# Mutating a minibinder against a VapC45 PIN-like protein

The target is a VapC45 PIN-like domain-containing protein from Flavobacteriaceae, possibly represented here by a single domain.

Target sequence: MMKIYIDSNYPRPVLKILEDVHNLQKQKKYEIERWEDNEINENDLKDSIFLVVDFQKKGISIPIIKQSEEGYKTIVCRVMDEKIDRFEFAMTVLRVWPHIIEKSDSKDKLFSFNYGGKKLRGVKIKNE

The starting binder is a helical protein of 63 residues: MSEEEDRLLYESFRAIKDSVARRPGLSAEEKHDLIVEKAERYAPYAKRGQMDRIDRLLEEEAQ

The two are predicted to dock like this:
């Protein structure tokens, strides 16, 4: 069972919306959970996706990069906008969701997408 | 304050998802894309609390 951990910076309904939409599919089953940073269990390393938010305007924040280097598959919503619309945030995640699920089998550990966007991109980590 | 926005956000997506789920002849991918399309189209109504209008539009599409 794959687990998807959703950062508390995402609007609270996003978890329920993703569960409701995902339940329409006959594909791989996932458990979706909201998480706090100090609750990460190393036993989750191989079977988890961490869906996080980054407000840094240039590059991805170092703690997020370090998480991916420790082997935690991490998918980052990059928020560069000054104003955040809760509906757009949810729509962004839902729009990108099939790509996120597709990457569950990838060997790469760090991907990003932009708030308001629709594309999921691999992020190169130095010394890959 | 944000509790009301969260309620409207979830209720609008749920109404759209339920409407699309009942549509025959759509793949899971097509249903997902349609849910996103409708959510984007109806978000202005949801933000204004016009859930009755969303329900009516969804009923019209079901005919």
């Amino acid at each position: 069972m794959m687990k998807i951990y959703i950062d508390s910076n995402y609007p609270r309904p996003v978890l329920k919306i993703l569960e409701d939409v995902h339940n329409l599919q006959k594909q791989k089953k996932y458990e979706i959970e909201r998480w706090e940073d100090n609750e990460i269990n190393e036993n989750d390393l191989k079977d988890s996706i961490f869906l996080v938010v980054d407000f840094q305007k240039k590059g991805i924040s170092i703690p997020i990069i370090k998480q991916s280097e420790e082997g935690y598959k991490t998918i980052v919503c990059r928020v560069m906008d000054e104003k955040i619309d809760r509906f757009e945030f949810a729509m962004t995640v839902l729009r990108v969701w099939p790509h996120i699920i597709e990457k569950s089998d990838s060997k790469d550990k760090l991907f990003s997408f932009n708030y308001g966007g629709k594309k999921l991109r691999g992020v190169k980590i130095k010394n890959e | 304050m944000s509790e009301e926005e969260d309620r409207l956000l979830y209720e609008s997506f749920r109404a759209i998802k339920d409407s699309v789920a009942r549509r025959p002849g759509l793949s899971a991918e097509e249903k997902h894309d349609l849910i996103v399309e409708k959510a984007e189209r109806y978000a202005p109504y949801a933000k204004r609390g016009q859930m009755d209008r969303i329900d009516r539009l969804l009923e019209e599409e079901a005919q």

The site is mostly helical, spanning target residues P11 to Q25 and D85 to P98. It mixes nonpolar side chains such as I17, F87, M91 and L94 with charged ones such as D20, R86 and R95. Binder helices 1 and 2 lie against it.

Every structure and effect below comes from a predictive model, and no binding has been measured. Each candidate is built from and compared with the current lead, initially the starting binder. Mutations always refer to the binder.

## F13A+A46E

Binder F13, in helix 1, rests against target I17, A90 and L94, while A46, in helix 2, touches target F87. The predicted effect is strongly negative. The model cannot place this candidate reliably. Removing a ring and putting a charge beside F87 could each undermine nonpolar contact.

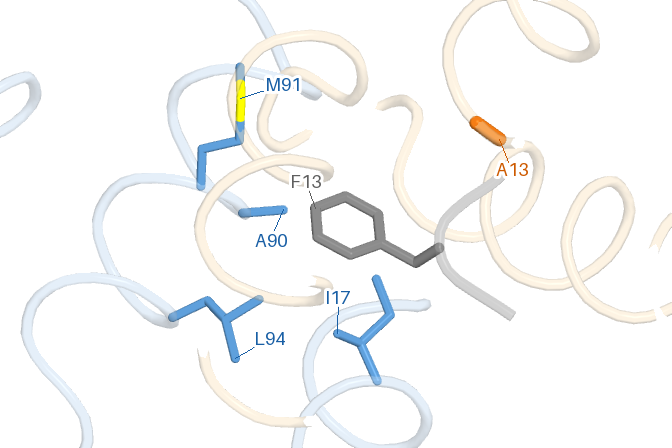
F13A, overlaid on the earlier pose near target I17, A90, M91 and L94, with the old side chain gray, the new one orange and target residues blue. Only one of the repeated predictions is pictured each time, with dashes for its possible hydrogen bonds; the description keeps to bonds found in a majority of the models.

## L8K+V36M

L8, in helix 1, only grazes target F87. V36, in helix 2, meets target L94 and R95. The predicted effect is positive, and this candidate becomes the current lead. K8 makes no lasting contact, while M36 keeps the valine's partners and adds target M91. Methionine's longer reach may help, though the mutations are not separated.

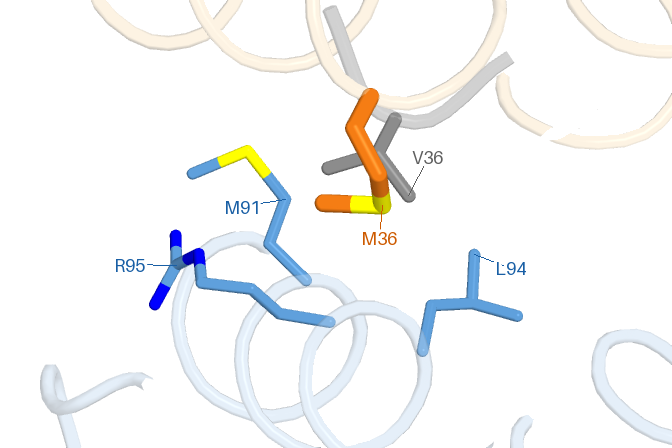
V36M beside target M91, L94 and R95.

## F13Q+E40R

F13 now contacts target I17, F87, A90, M91 and L94. E40, in helix 2, touches target M91 and forms a salt bridge with R95. Here the predicted effect is strongly negative, and no dependable complex emerges. Glutamine probably suits the greasy patch poorly, and arginine would face a like charge in R95.

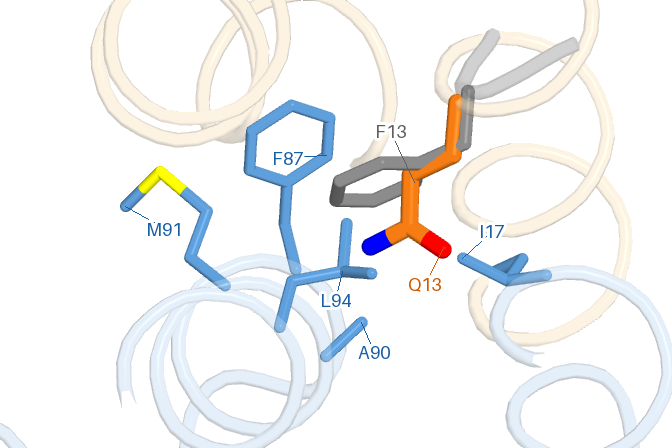
F13Q, overlaid on the earlier pose among target I17, F87, A90, M91 and L94.

## A28S+A39F

Both alanines belong to helix 2, with A28 against target Q25 and A39 against target F87 and M91. The pair has a strongly negative predicted effect, leaving the binder's position uncertain. Serine is a small change, so crowding by F39 seems the likelier cause.

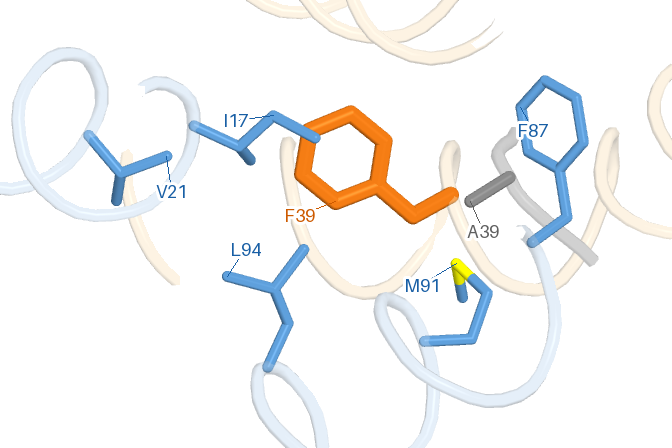
A39F with target I17, V21, F87, M91 and L94.

## F13Y+H32Q

F13 fills the nonpolar patch around target I17 and L94. H32, in helix 2, hydrogen bonds to the target L94 backbone and touches P98. The predicted effect is strongly negative, with no trustworthy pose. Tyrosine may bury a hydroxyl without a partner, and glutamine may not reproduce the histidine ring's fit.

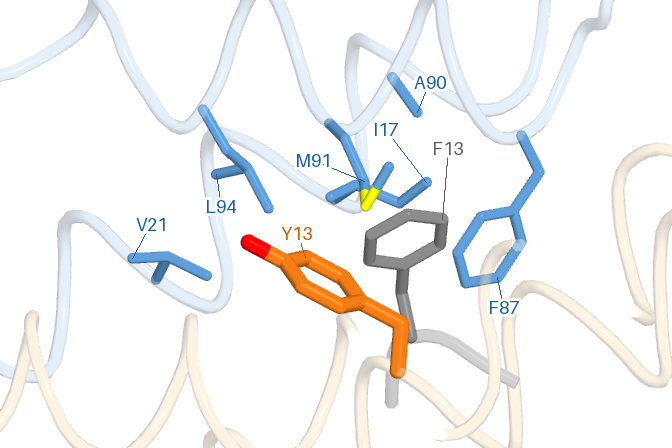
F13Y, overlaid on the earlier pose near target I17, V21, F87, A90, M91 and L94.

## M36F+I54K

M36 lies against target M91, L94 and R95, while I54, in helix 3, brushes target F87. Together the mutations have a strongly negative predicted effect, and the model settles on no clear arrangement. A rigid ring may not fit at 36, or lysine may disturb the binder's own helix packing.

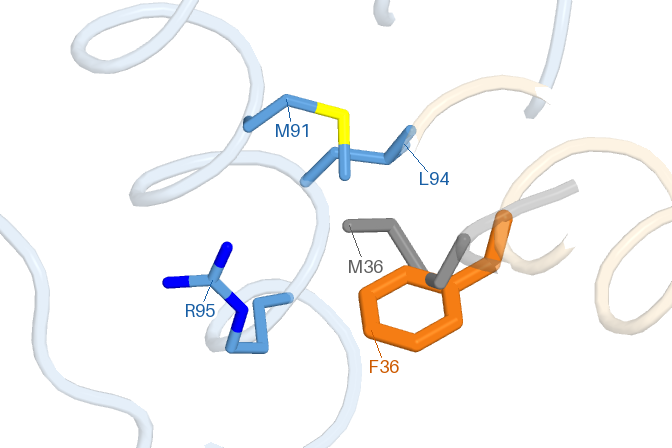
M36F beside target M91, L94 and R95.

## E3D+A43L

E3, early in helix 1, has no persistent target contact. A43, in helix 2, touches target F87 and M91. The predicted effect is positive, making this the current lead. D3 just reaches target R12, and L43 contacts F87, E88 and M91. Binder K47 also gains a salt bridge to target E88, and I54 settles against F87. Leucine plausibly fills space that alanine leaves open, although D3 may contribute.

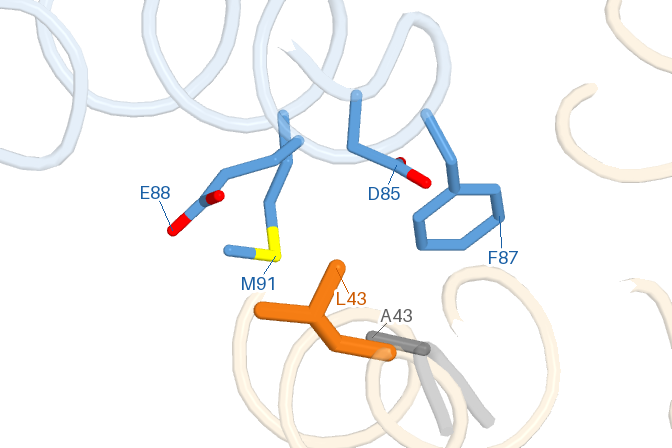
A43L with target D85, F87, E88 and M91.

## H32F+M36E

H32 bonds to the target L94 backbone and touches R95 and P98, while M36 covers target M91, L94 and R95. For this candidate the predicted effect is negative. F32 contacts target V21, L94 and P98 but cannot make the hydrogen bond. E36 forms a salt bridge with R95 but gives up M91 and L94. The new charge pair apparently does not repay these losses.

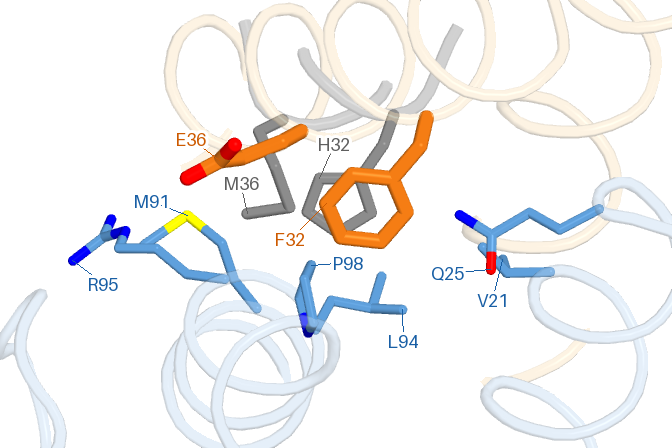
H32F and M36E among target V21, Q25, M91, L94, R95 and P98.

## A21D+A28R

Binder A21, in helix 1, touches target L24, and A28 touches target Q25. The predicted effect is neutral, so the current lead stays. D21 has no stable partner, while R28 contacts target N23 and L24 and hydrogen bonds to the N23 backbone. Binder H32 loses its bond to target L94, so gains and losses may cancel.

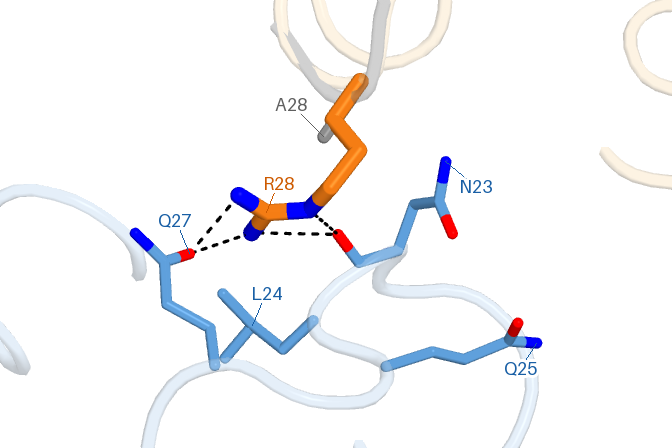
A28R near target N23, L24, Q25 and Q27.

## L9K+K47R

L9, in helix 1, nestles against target P13, R86 and F87. K47, in helix 2, touches target D85 and pairs with E88. The predicted effect is strongly negative. K9 keeps F87 and forms a salt bridge with D85 but leaves P13 and R86, and binder D6 also loses target P13. R47 retains the E88 bridge, so a loosened helix 1 is the more plausible cause.

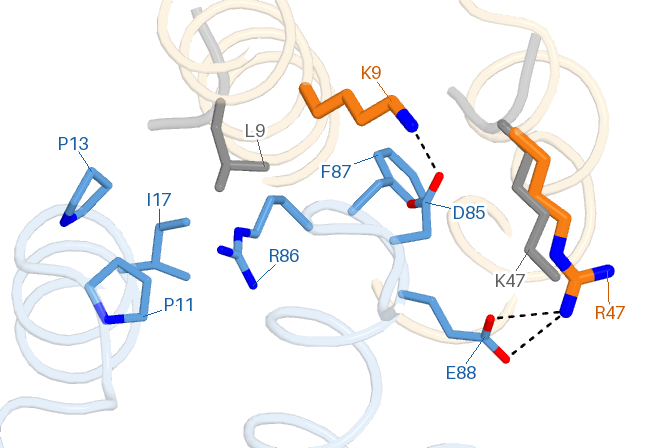
L9K and K47R with target P11, P13, I17, D85, R86, F87 and E88.

## M36V+L43A

M36 contacts target M91, L94 and R95, and L43 contacts target F87, E88 and M91. Restoring both starting residues has a negative predicted effect. V36 no longer reaches M91, and A43 no longer reaches E88. Helix 2 probably covers the target less fully, but this pair cannot show which mutation matters more.

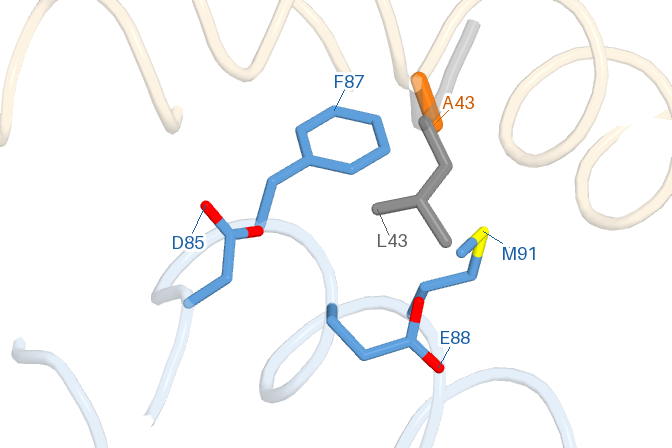
L43A beside target D85, F87, E88 and M91.

## E5A+F13M

E5, in helix 1, skims target R86, while F13 spans target I17, F87, A90, M91 and L94. The predicted effect is negative. A5 still skims R86, but M13 retains only I17 and F87. Methionine appears greasy enough to preserve a pose yet too slim to replace the ring.

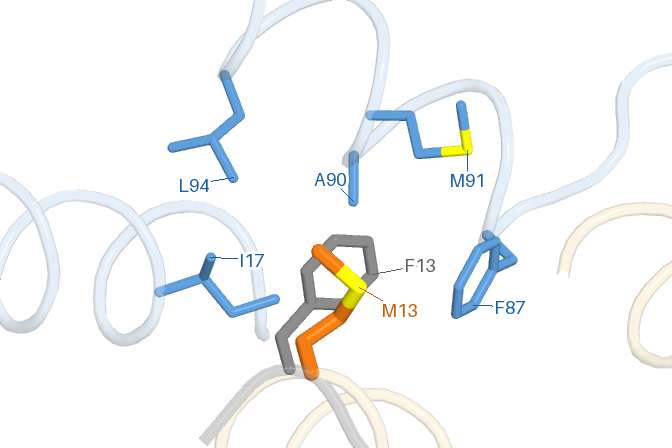
F13M among target I17, F87, A90, M91 and L94.

## L9F+A46K

L9 sits against target P13, R86 and F87, and A46 also meets F87. The predicted effect proves strongly negative. F9 contacts target I17 and F87 but loses P13 and R86, while K46 makes no lasting contact. Binder F13 loses target F87 and A90, suggesting that the added ring displaces its neighbor, though K46 may share the blame.

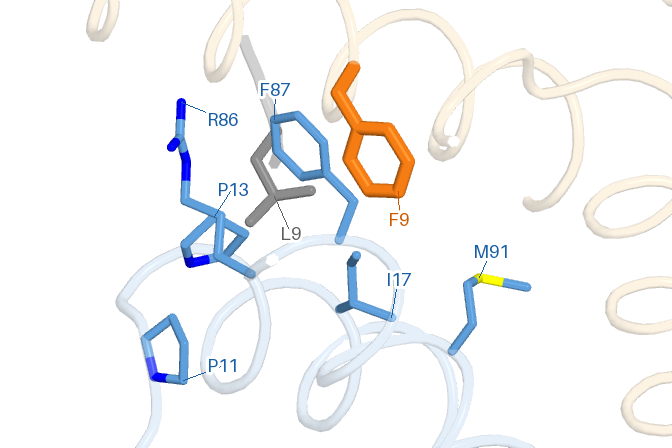
L9F with target P11, P13, I17, R86, F87 and M91.

## A28L+L43I

A28 touches target Q25, and L43 lies over target F87, E88 and M91. These mutations have a negative predicted effect. L28 only grazes target K26, while I43 keeps the leucine's partners. Binder H32 loses its bond to target L94, and E40 loses target M91. Extra bulk at 28 or isoleucine's branching near the backbone may shift helix 2.

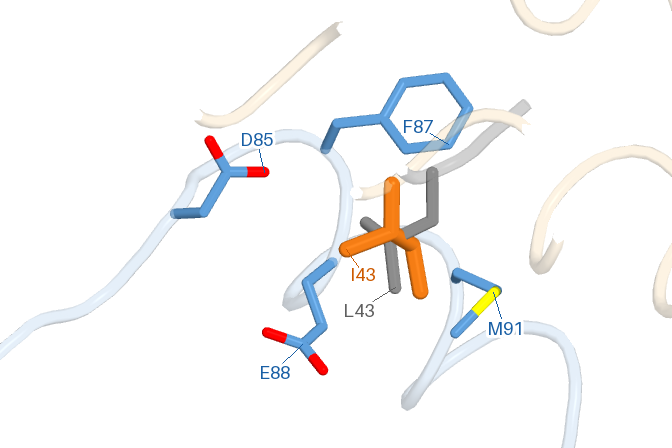
L43I beside target D85, F87, E88 and M91.

## Y10H+F13M

Y10, in helix 1, contacts target K16 and D20 and hydrogen bonds to D20. F13 occupies the adjoining nonpolar patch. The predicted effect is negative. H10 preserves the hydrogen bond and the K16 contact, but M13 again loses target A90, M91 and L94. That repeated loss points toward F13M, without clearing Y10H.

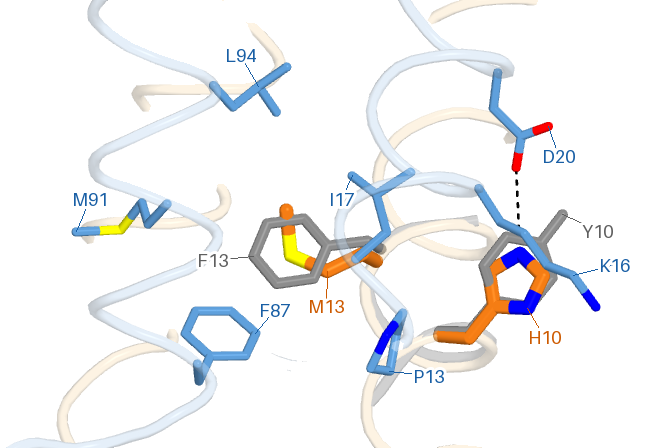
Y10H and F13M with target P13, K16, I17, D20, F87, M91 and L94.

## Y10T+I54K

Y10 leans on target K16 and bonds to D20, while I54 now rests on target F87. A negative predicted effect follows. T10 touches target K16 and I17 without the D20 bond, and K54 leaves F87. Binder K17 and A21 both lose target L24. Threonine is probably too short to reach D20. A pose survives with K54, hinting that M36F drives the earlier collapse, albeit in a different background.

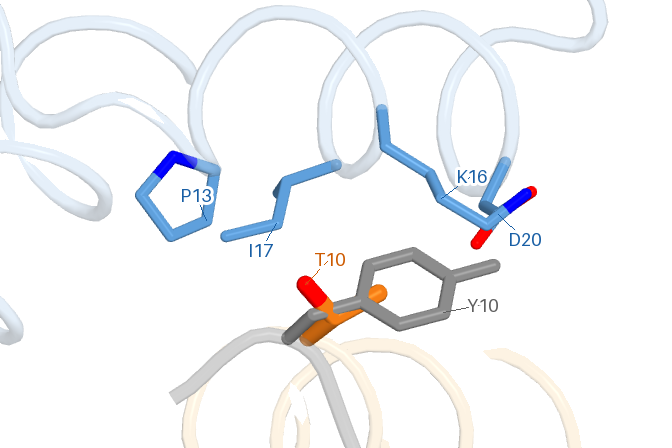
Y10T near target P13, K16, I17 and D20.

## K17H+M36V

Binder K17, in helix 1, lies along target D20, V21 and L24. M36 contacts target M91, L94 and R95. The predicted effect is positive, and this candidate becomes the current lead. H17 keeps the lysine's partners and adds a hydrogen bond to the D20 backbone, while binder R14 gains a salt bridge with D20. V36 gives up M91. Firmer anchoring around D20 may explain the gain, though K17H is not tested alone. Methionine is evidently dispensable here, which suggests that L43A is the costlier half of M36V+L43A.

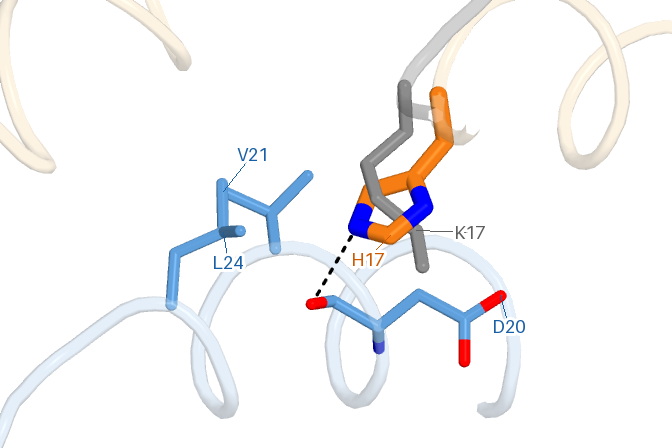
K17H beside target D20, V21 and L24.

## L9D+F13Y

L9 contacts target P13, R86 and F87, one helical turn from binder F13 in its nonpolar patch. The predicted effect is strongly negative, and the model finds no convincing placement. Both mutations put polar groups against largely nonpolar surface, where shedding water is probably costly.

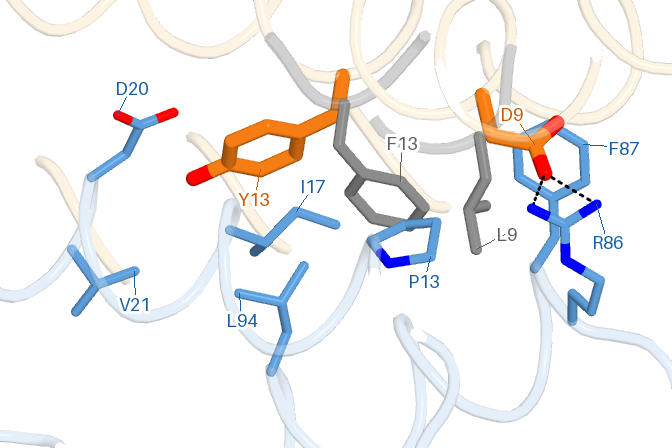
L9D and F13Y with target P13, I17, D20, V21, R86, F87 and L94.

## The final design

The best design overall is the K17H+M36V candidate: MSDEEDRKLYESFRAIHDSVARRPGLSAEEKHDLIVEKAERYLPYAKRGQMDRIDRLLEEEAQ

It carries E3D+L8K+K17H+A43L relative to the start, with position 36 back to valine. The cumulative predicted effect is strongly positive, and the modelled interface is confident.

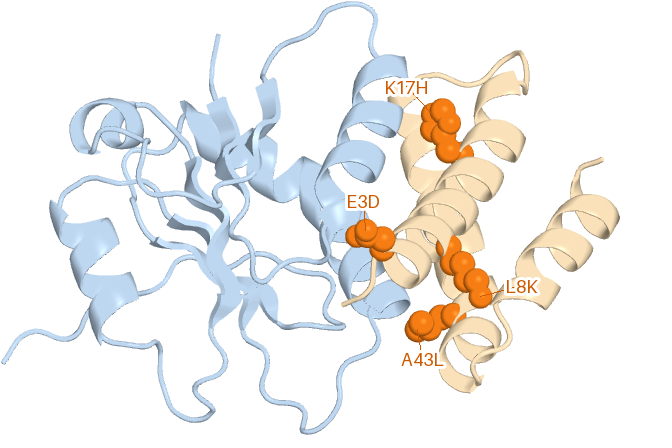
The final complex, with the target pale blue, the binder pale orange and side chains that differ from the start as orange spheres.

## What this target wants

The predictions favor a closely fitted nonpolar center. Binder F13 spans target I17, F87, A90, M91 and L94, and every candidate replacing it fares worse, although each carries a second mutation. Around target F87, the favored binder residues are leucine at 9 and 43, alanine at 39 and 46, and isoleucine at 54. Position 36 accepts valine or methionine against target L94 and R95.

Around that center, the predictions favor rings that can hydrogen bond: binder Y10 to target D20, H17 to the D20 backbone, and H32 to the L94 backbone. Complementary charges complete the rim, with binder D3 and D6 facing target R12, D6 also facing R86, R14 facing D20, E40 facing R95, and K47 facing E88.

The predictions disfavor candidates with smaller or more polar residues at 13, charges at 9, 36, 46 or 54, a positive charge at 40, or phenylalanine at 9, 32, 36 or 39. A new salt bridge does not appear to compensate for lost nonpolar contact at this site.